# Mutations of a minibinder against a bacterial universal stress protein

Target, a bacterial universal stress protein: MSILAKRGKAGMRRDSDKYFCGESHMAENVIIITTDLSEESSEALTQGIQHAKMTNAEVKVLYVAQKFELPVALQRQLNDPEAIKNMELTYQEDEEKLLAQFLAAHNVSDGVDPIVEFSEEPASEIICQYAKSLDARLIVMASQGKGTLGRIFLGSNTQKVVAQASCPILIIPPHKEDESS

Starting binder: MSEKLSPEERKKQFEEFVKEIVEISKNSPNPAYLISNRKGTAVFPDGTRVALKDFEKYLKENQ

A model of the two together, with the target as the first chain:
């Protein structure tokens, strides 16, 4: 009895009853700011928060991290599921700390909901799925990510989000190189 | 589960985003671009609109 209720209730609830206060104007919508923890994404954080303030939107800062992976041969050698689980938990905690450190370095720990999604799928697919699941009003992201390619306006991840997203996307470009530093 | 906004409400919301982006871009060192895949549209920081399929081409022309 209670086992089925737990599985059915906790995992399948969409936003809870508290969020039914959504008829209070347009302020209840969610804006998602994506980051790969690169410096290029810092202005997306700043402008995304500014936009959320103007529109009374909630902010979720999404970092898509790779899922913990251990080569199959090493898993066989260890033959210790508990040790492997502890390694995975440590990895997850470290990635969550990286996002928290990034936010703290930009003085934005307050007023945002930091989210780390662990996935084997490309970040672009997770970003689009997450935004759709929340009915987000806006995705805010840098035009380029980690490993800047310089002369391309949209990095490959951003191009894929642009092609797939079901909501508008705010693209924050890098500083122009033509202009004096 | 409503997804949530009607087409008319989404259009209105998009027009509000355009106004906001133009306003924010006046004061930002990194002027932003707004893209809607649903509308097939890209909006420049000054409010100029182009077809999304031509977005990168128009970026080069306006540089």
């Amino acid at each position: 009895m209670s086992i089925l209720a737990k599985r059915g209730k906790a995992g399948m609830r969409r936003d809870s009853d508290k969020y039914f206060c959504g008829e209070s104007h347009m302020a209840e919508n969610v804006i998602i700011i994506t980051t790969d923890l690169s410096e290029e994404s810092s202005e997306a954080l700043t402008q995304g928060i500014q936009h959320a303030k103007m529109t009374n939107a909630e902010v979720k800062v999404l970092y898509v991290a790779q899922k913990f992976e251990l080569p199959v041969a090493l898993q066989r050698q260890l033959n210790d599921p508990e040790a492997i689980k502890n390694m995975e938990l440590t990895y997850q905690e470290d990635e969550e700390k990286l996002l928290a450190q990034f936010l703290a370095a930009h003085n934005v720990s307050d007023g945002v909901d930091p989210i780390v999604e662990f996935s084997e799928e490309p970040a672009s697919e997770i970003i689009c799925q997450y935004a759709k699941s929340l009915d987000a009003r806006l995705i805010v992201m840098a035009s380029q990510g980690k490993g800047t390619l310089g002369r391309i306006f949209l990095g490959s991840n951003t191009q894929k989000v642009v092609a797939q997203a079901s909501c508008p996307i705010l693209i924050i470009p890098p500083h122009k190189e033509d202009e004096s530093s | 589960m409503s997804e949530k906004l009607s087409p008319e409400e989404r259009k209105k919301q998009f027009e509000e985003f355009v106004k906001e982006i133009v306003e924010i871009s006046k004061n930002s060192p990194n002027p932003a671009y707004l893209i809607s895949n649903r509308k097939g549209t890209a909006v420049f920081p000054d409010g100029t609109r182009v077809a999304l399929k031509d977005f990168e081409k128009y970026l080069k022309e306006n540089q």

All structures and outcomes described here are computed, and none has been confirmed by experiment.

## E20V

Glu20, in binder helix 1, hydrogen-bonds to target His51 and lies against target Met54. The predicted outcome of E20V is a gain in binding, and this variant becomes the parent, the design on which further mutations are made. Val20 touches both residues without the hydrogen bond, while binder Glu16 reaches target Thr55 and binder Asn30 bonds to target His175. A nonpolar side chain probably suits the surface beside Met54 better than a carboxylate.

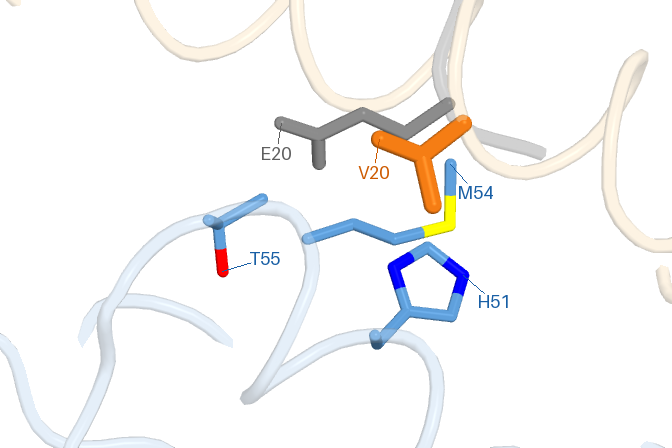
E20V beside target His51, Met54 and Thr55, with the old side chain in gray, the new one in orange and target residues in blue. Here and below, any dashes link polar atoms that lie close in one sampled model; a bond that most other predictions lack is treated as absent in the text.

## F17M+Y33F

Binder Phe17, in helix 1, contacts target Thr55, Arg137, Leu138 and Pro168. Tyr33, on the binder's strand, pairs with the backbone of target Ile171 and touches target Pro173. F17M+Y33F leaves predicted binding essentially unmoved and is not retained. Met17 meets target His51, Arg137 and Pro168, while Phe33 loses Pro173 but stays paired. Enough hydrophobic contact apparently survives.

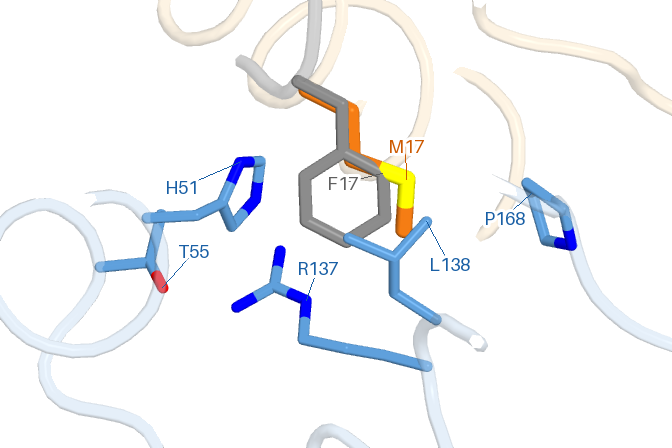
F17M with target His51, Thr55, Arg137, Leu138 and Pro168.

## E3K+F17W

Glu3, in the binder's N-terminal loop, grazes target Ser24, His25, Ala27 and Asp135, and binder Phe17 sits against target Leu138 and Pro168. After E3K+F17W, the binder is predicted to hold the target more loosely than the parent does. Lys3 reaches target Glu28, and Trp17 exchanges target Thr55 for His51. The indole may be too bulky, but the contacts do not explain the loss, and neither mutation is isolated.

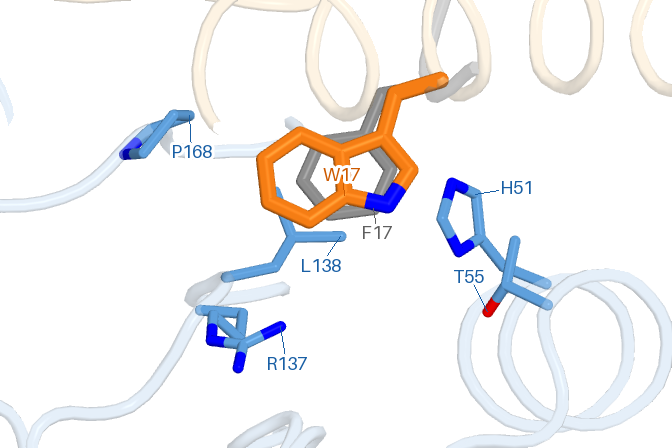
F17W among target His51, Arg137, Leu138 and Pro168.

## E16N

Glu16, in binder helix 1, rests against target Thr55. E16N is expected to make the binder neither tighter nor looser than the parent. The shorter Asn16 only brushes Thr55, which suggests that this contact contributes little.

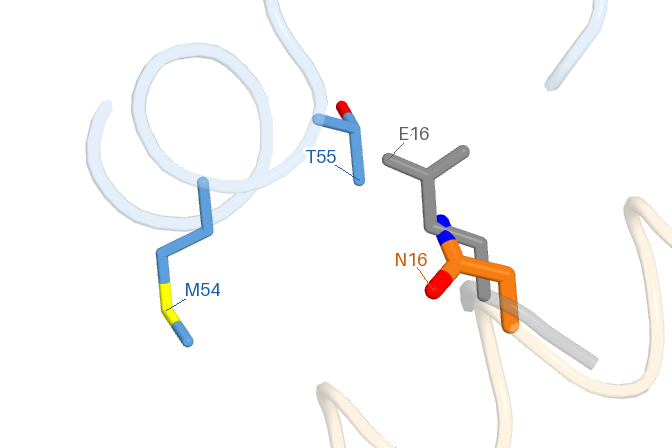
E16N near target Met54 and Thr55.

## V20Q+N37I

Binder Val20 touches target His51 and Met54, and Asn37, in the loop after the binder's strand, hydrogen-bonds to the backbone of target Val162. The prediction for V20Q+N37I is greatly reduced binding. The variant cannot be placed reliably on the target, so its contacts are unknown. Added polarity at position 20, loss of the amide at position 37, or both could be responsible.

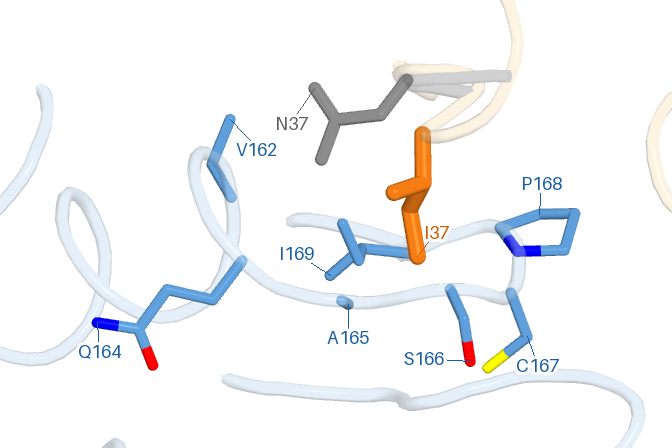
N37I, with the variant superposed on the parent's pose, near target Val162, Ala165 and Pro168.

## E3Q

Binder Glu3 makes only glancing contact around target Ser24 and Asp135. The computed outcome of E3Q is no real change in binding. Gln3 finds no lasting partner, consistent with a peripheral position. Elsewhere, binder Leu52 gains target Val162, and binder Asn30 loses its bond to target His175.

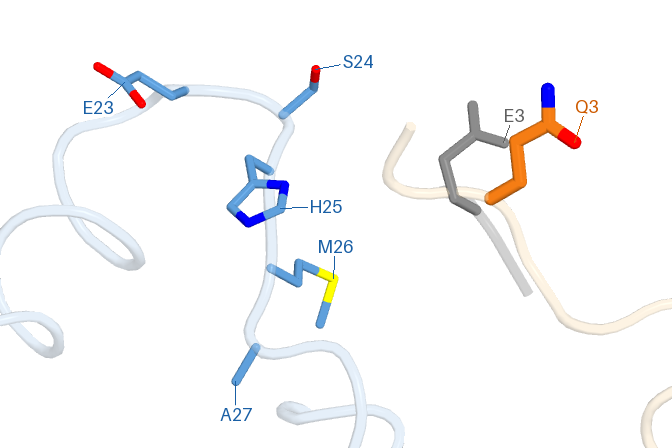
E3Q beside target residues Glu23 to Ala27.

## L34F

Leu34, on the binder's strand, lies against target Leu170. L34F pushes predicted binding downward. Phe34 contacts target Leu138 and Pro168 instead, and binder Phe14 and Phe17 both lose Pro168. The larger ring seems to compete for a surface that helix 1 already covers.

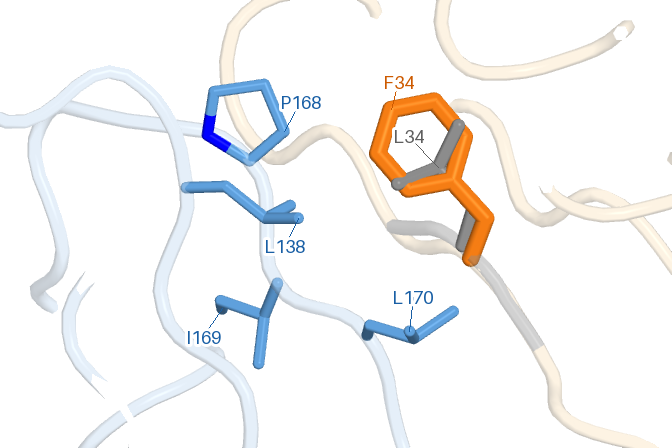
L34F with target Leu138, Pro168, Ile169 and Leu170.

## V20E+N30Y

Binder Val20 contacts target His51 and Met54. Asn30, in the loop before the binder's strand, touches target Glu43 and hydrogen-bonds with target Gln47, His175 and the backbone of Pro173 and Pro174. After V20E+N30Y, the binder is expected to hold the target far more loosely than the parent does. No dependable bound arrangement emerges. Restoring Glu20 reverses an earlier gain, and tyrosine may disturb the loop's hydrogen bonds, but their shares cannot be separated.

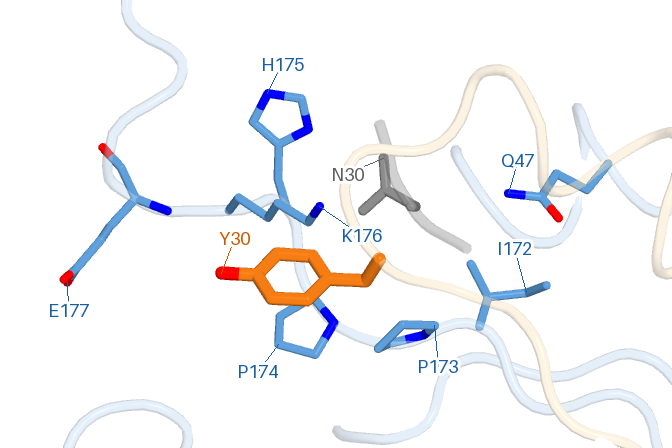
N30Y, with the variant superposed on the parent's pose, near target Gln47, Pro173, Pro174 and His175.

## F17L+L59K

Binder Phe17 spans target Thr55, Arg137, Leu138 and Pro168, whereas Leu59, in binder helix 2, has no consistent target partner. F17L+L59K is predicted to make the binder neither tighter nor looser. Leu17 keeps only Leu138 and Pro168, while binder Lys59 and Phe55 reach target Phe153. Gains along helix 2 may offset losses along helix 1.

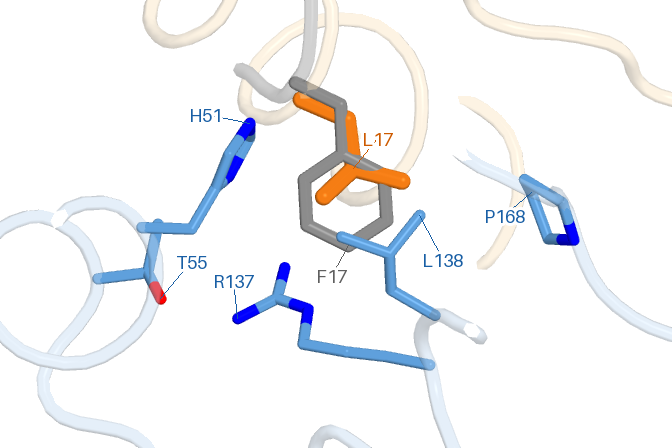
F17L beside target Thr55, Arg137, Leu138 and Pro168.

## E16Y

Binder Glu16 touches target Thr55. The prediction for E16Y is no appreciable effect on binding. Tyr16 keeps that contact and adds a hydrogen bond to the backbone of target Met54. Since glutamate, asparagine and tyrosine fare alike, this position probably matters little.

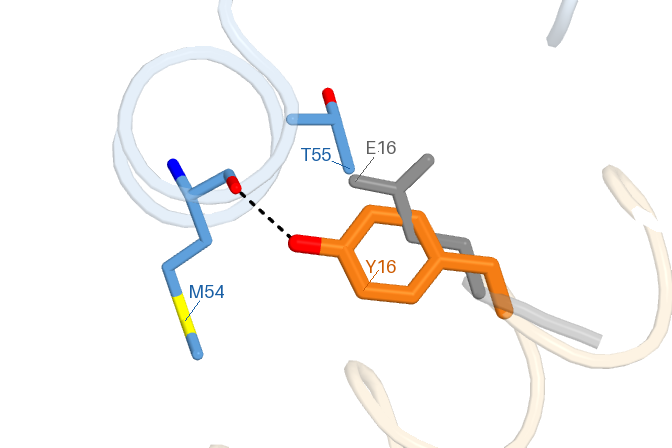
E16Y next to target Met54 and Thr55.

## Y33W

Binder Tyr33 pairs with the backbone of target Ile171 and leans on target Pro173. The modelled outcome of Y33W is no real change in binding, so the parent still carries E20V alone. Trp33 preserves both interactions and extends over target Phe153, Leu154 and Ile171. The backbone pairing, common to every aromatic residue tried here, may count for more than ring size.

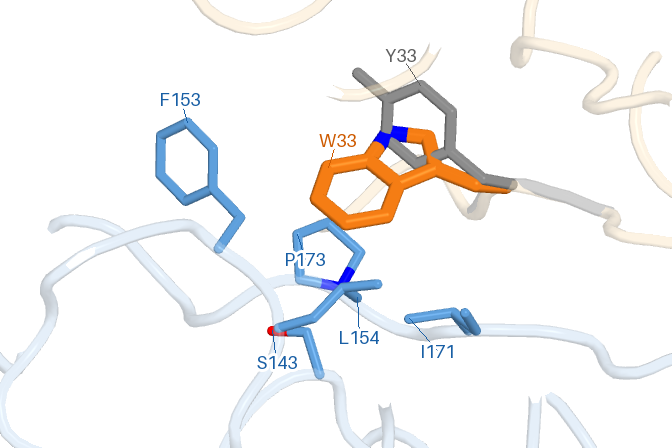
Y33W with target Phe153, Leu154, Ile171 and Pro173.

## E3R+A32P

Binder Glu3 skims the target around Ser24 and Asp135, and Ala32, just before the binder's strand, contacts target Leu170. E3R+A32P pushes predicted binding upward, and this variant becomes the parent. Arg3 forms a backbone hydrogen bond to target Arg137, and Pro32 stays on Leu170. Binder Pro29 gains a backbone bond with target Lys176, while binder Asn30 loses its bond to target His175. Proline may stiffen the loop in a favorable shape, although neither mutation can be credited alone.

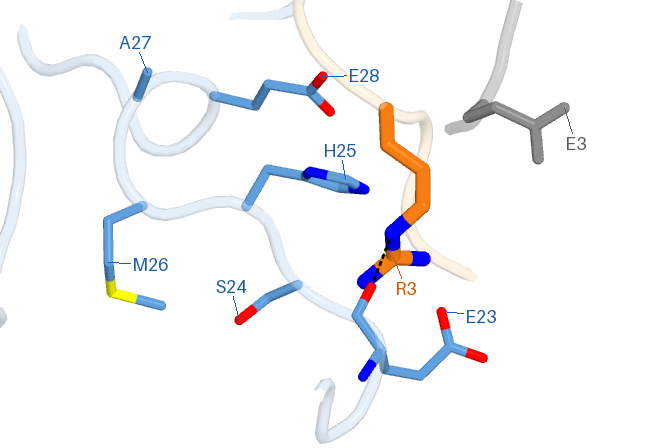
E3R beside target residues Glu23 to Glu28.

## S2Y+V20F

Binder Ser2, in the N-terminal loop, lacks a regular target contact, and binder Val20 meets target His51 and Met54. After S2Y+V20F, the binder is predicted to hold on about as tightly as the new parent. Tyr2 reaches target Leu134 and Phe20 adds target Gln50, but binder Glu16 and Phe17 lose target Thr55, and binder Ile21 loses target Leu170. These changes may cancel.

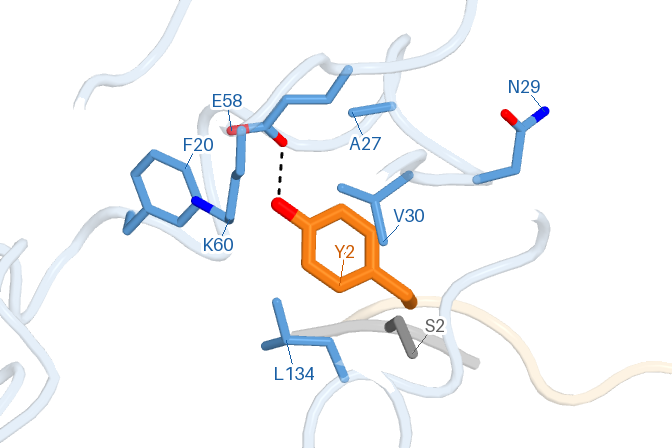
S2Y near target Ala27, Asn29, Val30 and Leu134.

## N37P

In the current parent, binder Asn37 hydrogen-bonds to the backbone of target Ala163. N37P is expected to leave binding neither tighter nor looser. Pro37 gives up that bond and rests against target Ala165, so the amide appears replaceable, and its loss alone is an unlikely explanation for V20Q+N37I.

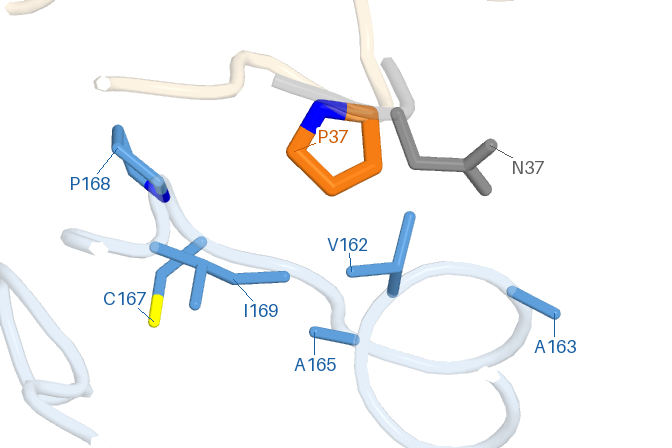
N37P with target Val162, Ala163 and Ala165.

## I35V

Ile35, on the binder's strand, contacts target Val162 and Ile171 and pairs with the backbone of target Ile169. The prediction for I35V is essentially unchanged binding. Val35 retains these interactions, probably because it too is hydrophobic and β-branched. Binder Glu56 gains target Leu154, while binder Pro29 loses its bond to target Lys176.

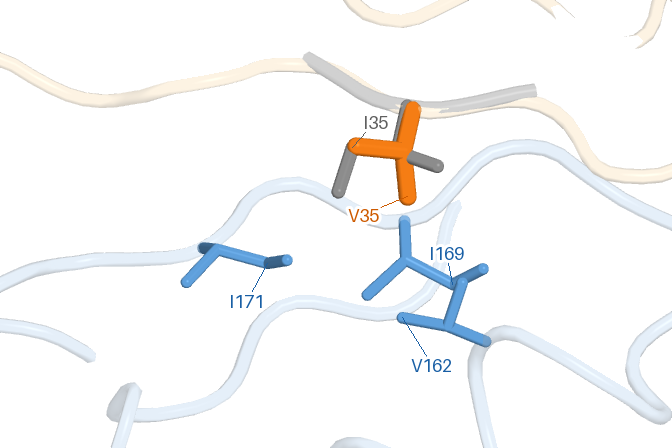
I35V among target Val162, Ile169 and Ile171.

## M1S

The binder's N-terminal Met1 lightly brushes target Glu28. The predicted outcome of M1S is no real change in binding. Ser1 makes no persistent contact, suggesting that the terminal residue contributes little.

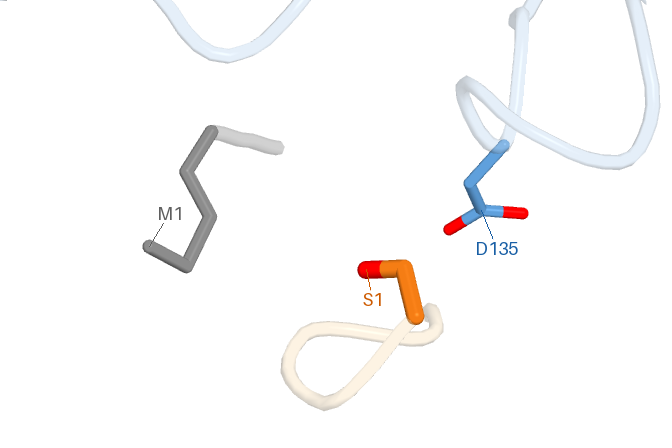
M1S near target Asp135, with the parent superposed on the variant's pose.

## N30Y+I35V

Binder Asn30 touches target Glu43 and His175 and hydrogen-bonds to target Gln47 and Pro173, while binder Ile35 lies against target Val162 and Ile171. N30Y+I35V moves predicted binding in neither direction and is not retained. Tyr30 trades the Pro173 bond for contact with target Pro174, and Val35 preserves the strand pairing, though binder Ile21 and Leu34 lose target Leu170. Tyrosine is thus tolerated here, so the large predicted loss with V20E+N30Y may reflect its combination with Glu20 or the earlier parent.

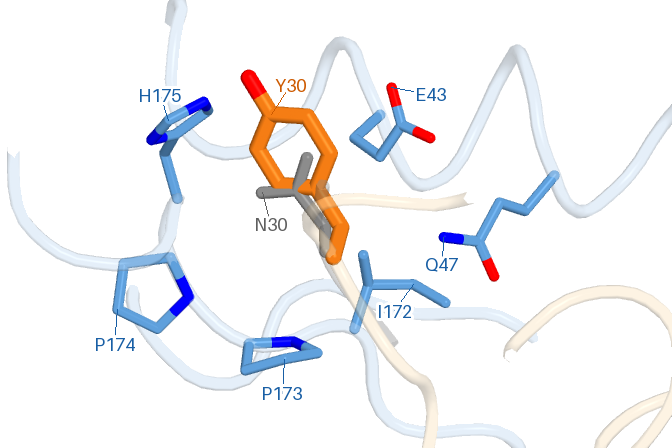
N30Y with target Glu43, Gln47, Pro173, Pro174 and His175.

## E3R+E20V+A32P

The best design overall carries E3R+E20V+A32P. Its interface is modelled with confidence, and it is predicted to bind better than the starting binder.

Final binder: MSRKLSPEERKKQFEEFVKVIVEISKNSPNPPYLISNRKGTAVFPDGTRVALKDFEKYLKENQ

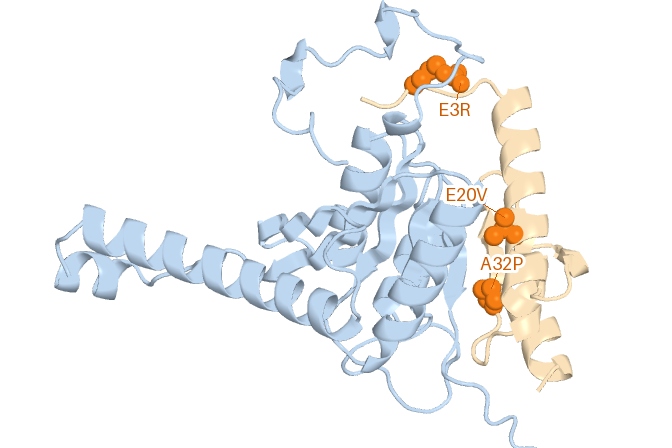
The final complex, with the target in pale blue, the binder in pale orange and the side chains of E3R+E20V+A32P as orange spheres.

## What the predictions favor

The predictions favor a hydrophobic face on binder helix 1. Phe14, Phe17 and Ile21 together cover target Leu138, Pro168 and Leu170, while binder Val20 and Ile24 cover target His51 and Met54. A nonpolar residue at position 20 is the best-supported choice, since E20V is the only gain traced to a single mutation.

Binder positions 33 and 35 should keep their backbone pairing with target Ile171 and Ile169, with an aromatic residue at 33 and isoleucine or valine at 35. The preceding binder loop hydrogen-bonds to target Gln47, Pro173 and Lys176. Binder Pro32 and Arg3 are favored as a pair, whereas positions 1 and 16 appear permissive.

The predictions disfavor phenylalanine at binder position 34, the combination E3K+F17W and, most strongly, V20Q+N37I and V20E+N30Y, both of which put a polar residue at position 20. Larger side chains that merely add contacts bring no predicted gain, and those that displace existing hydrophobic contacts are best avoided.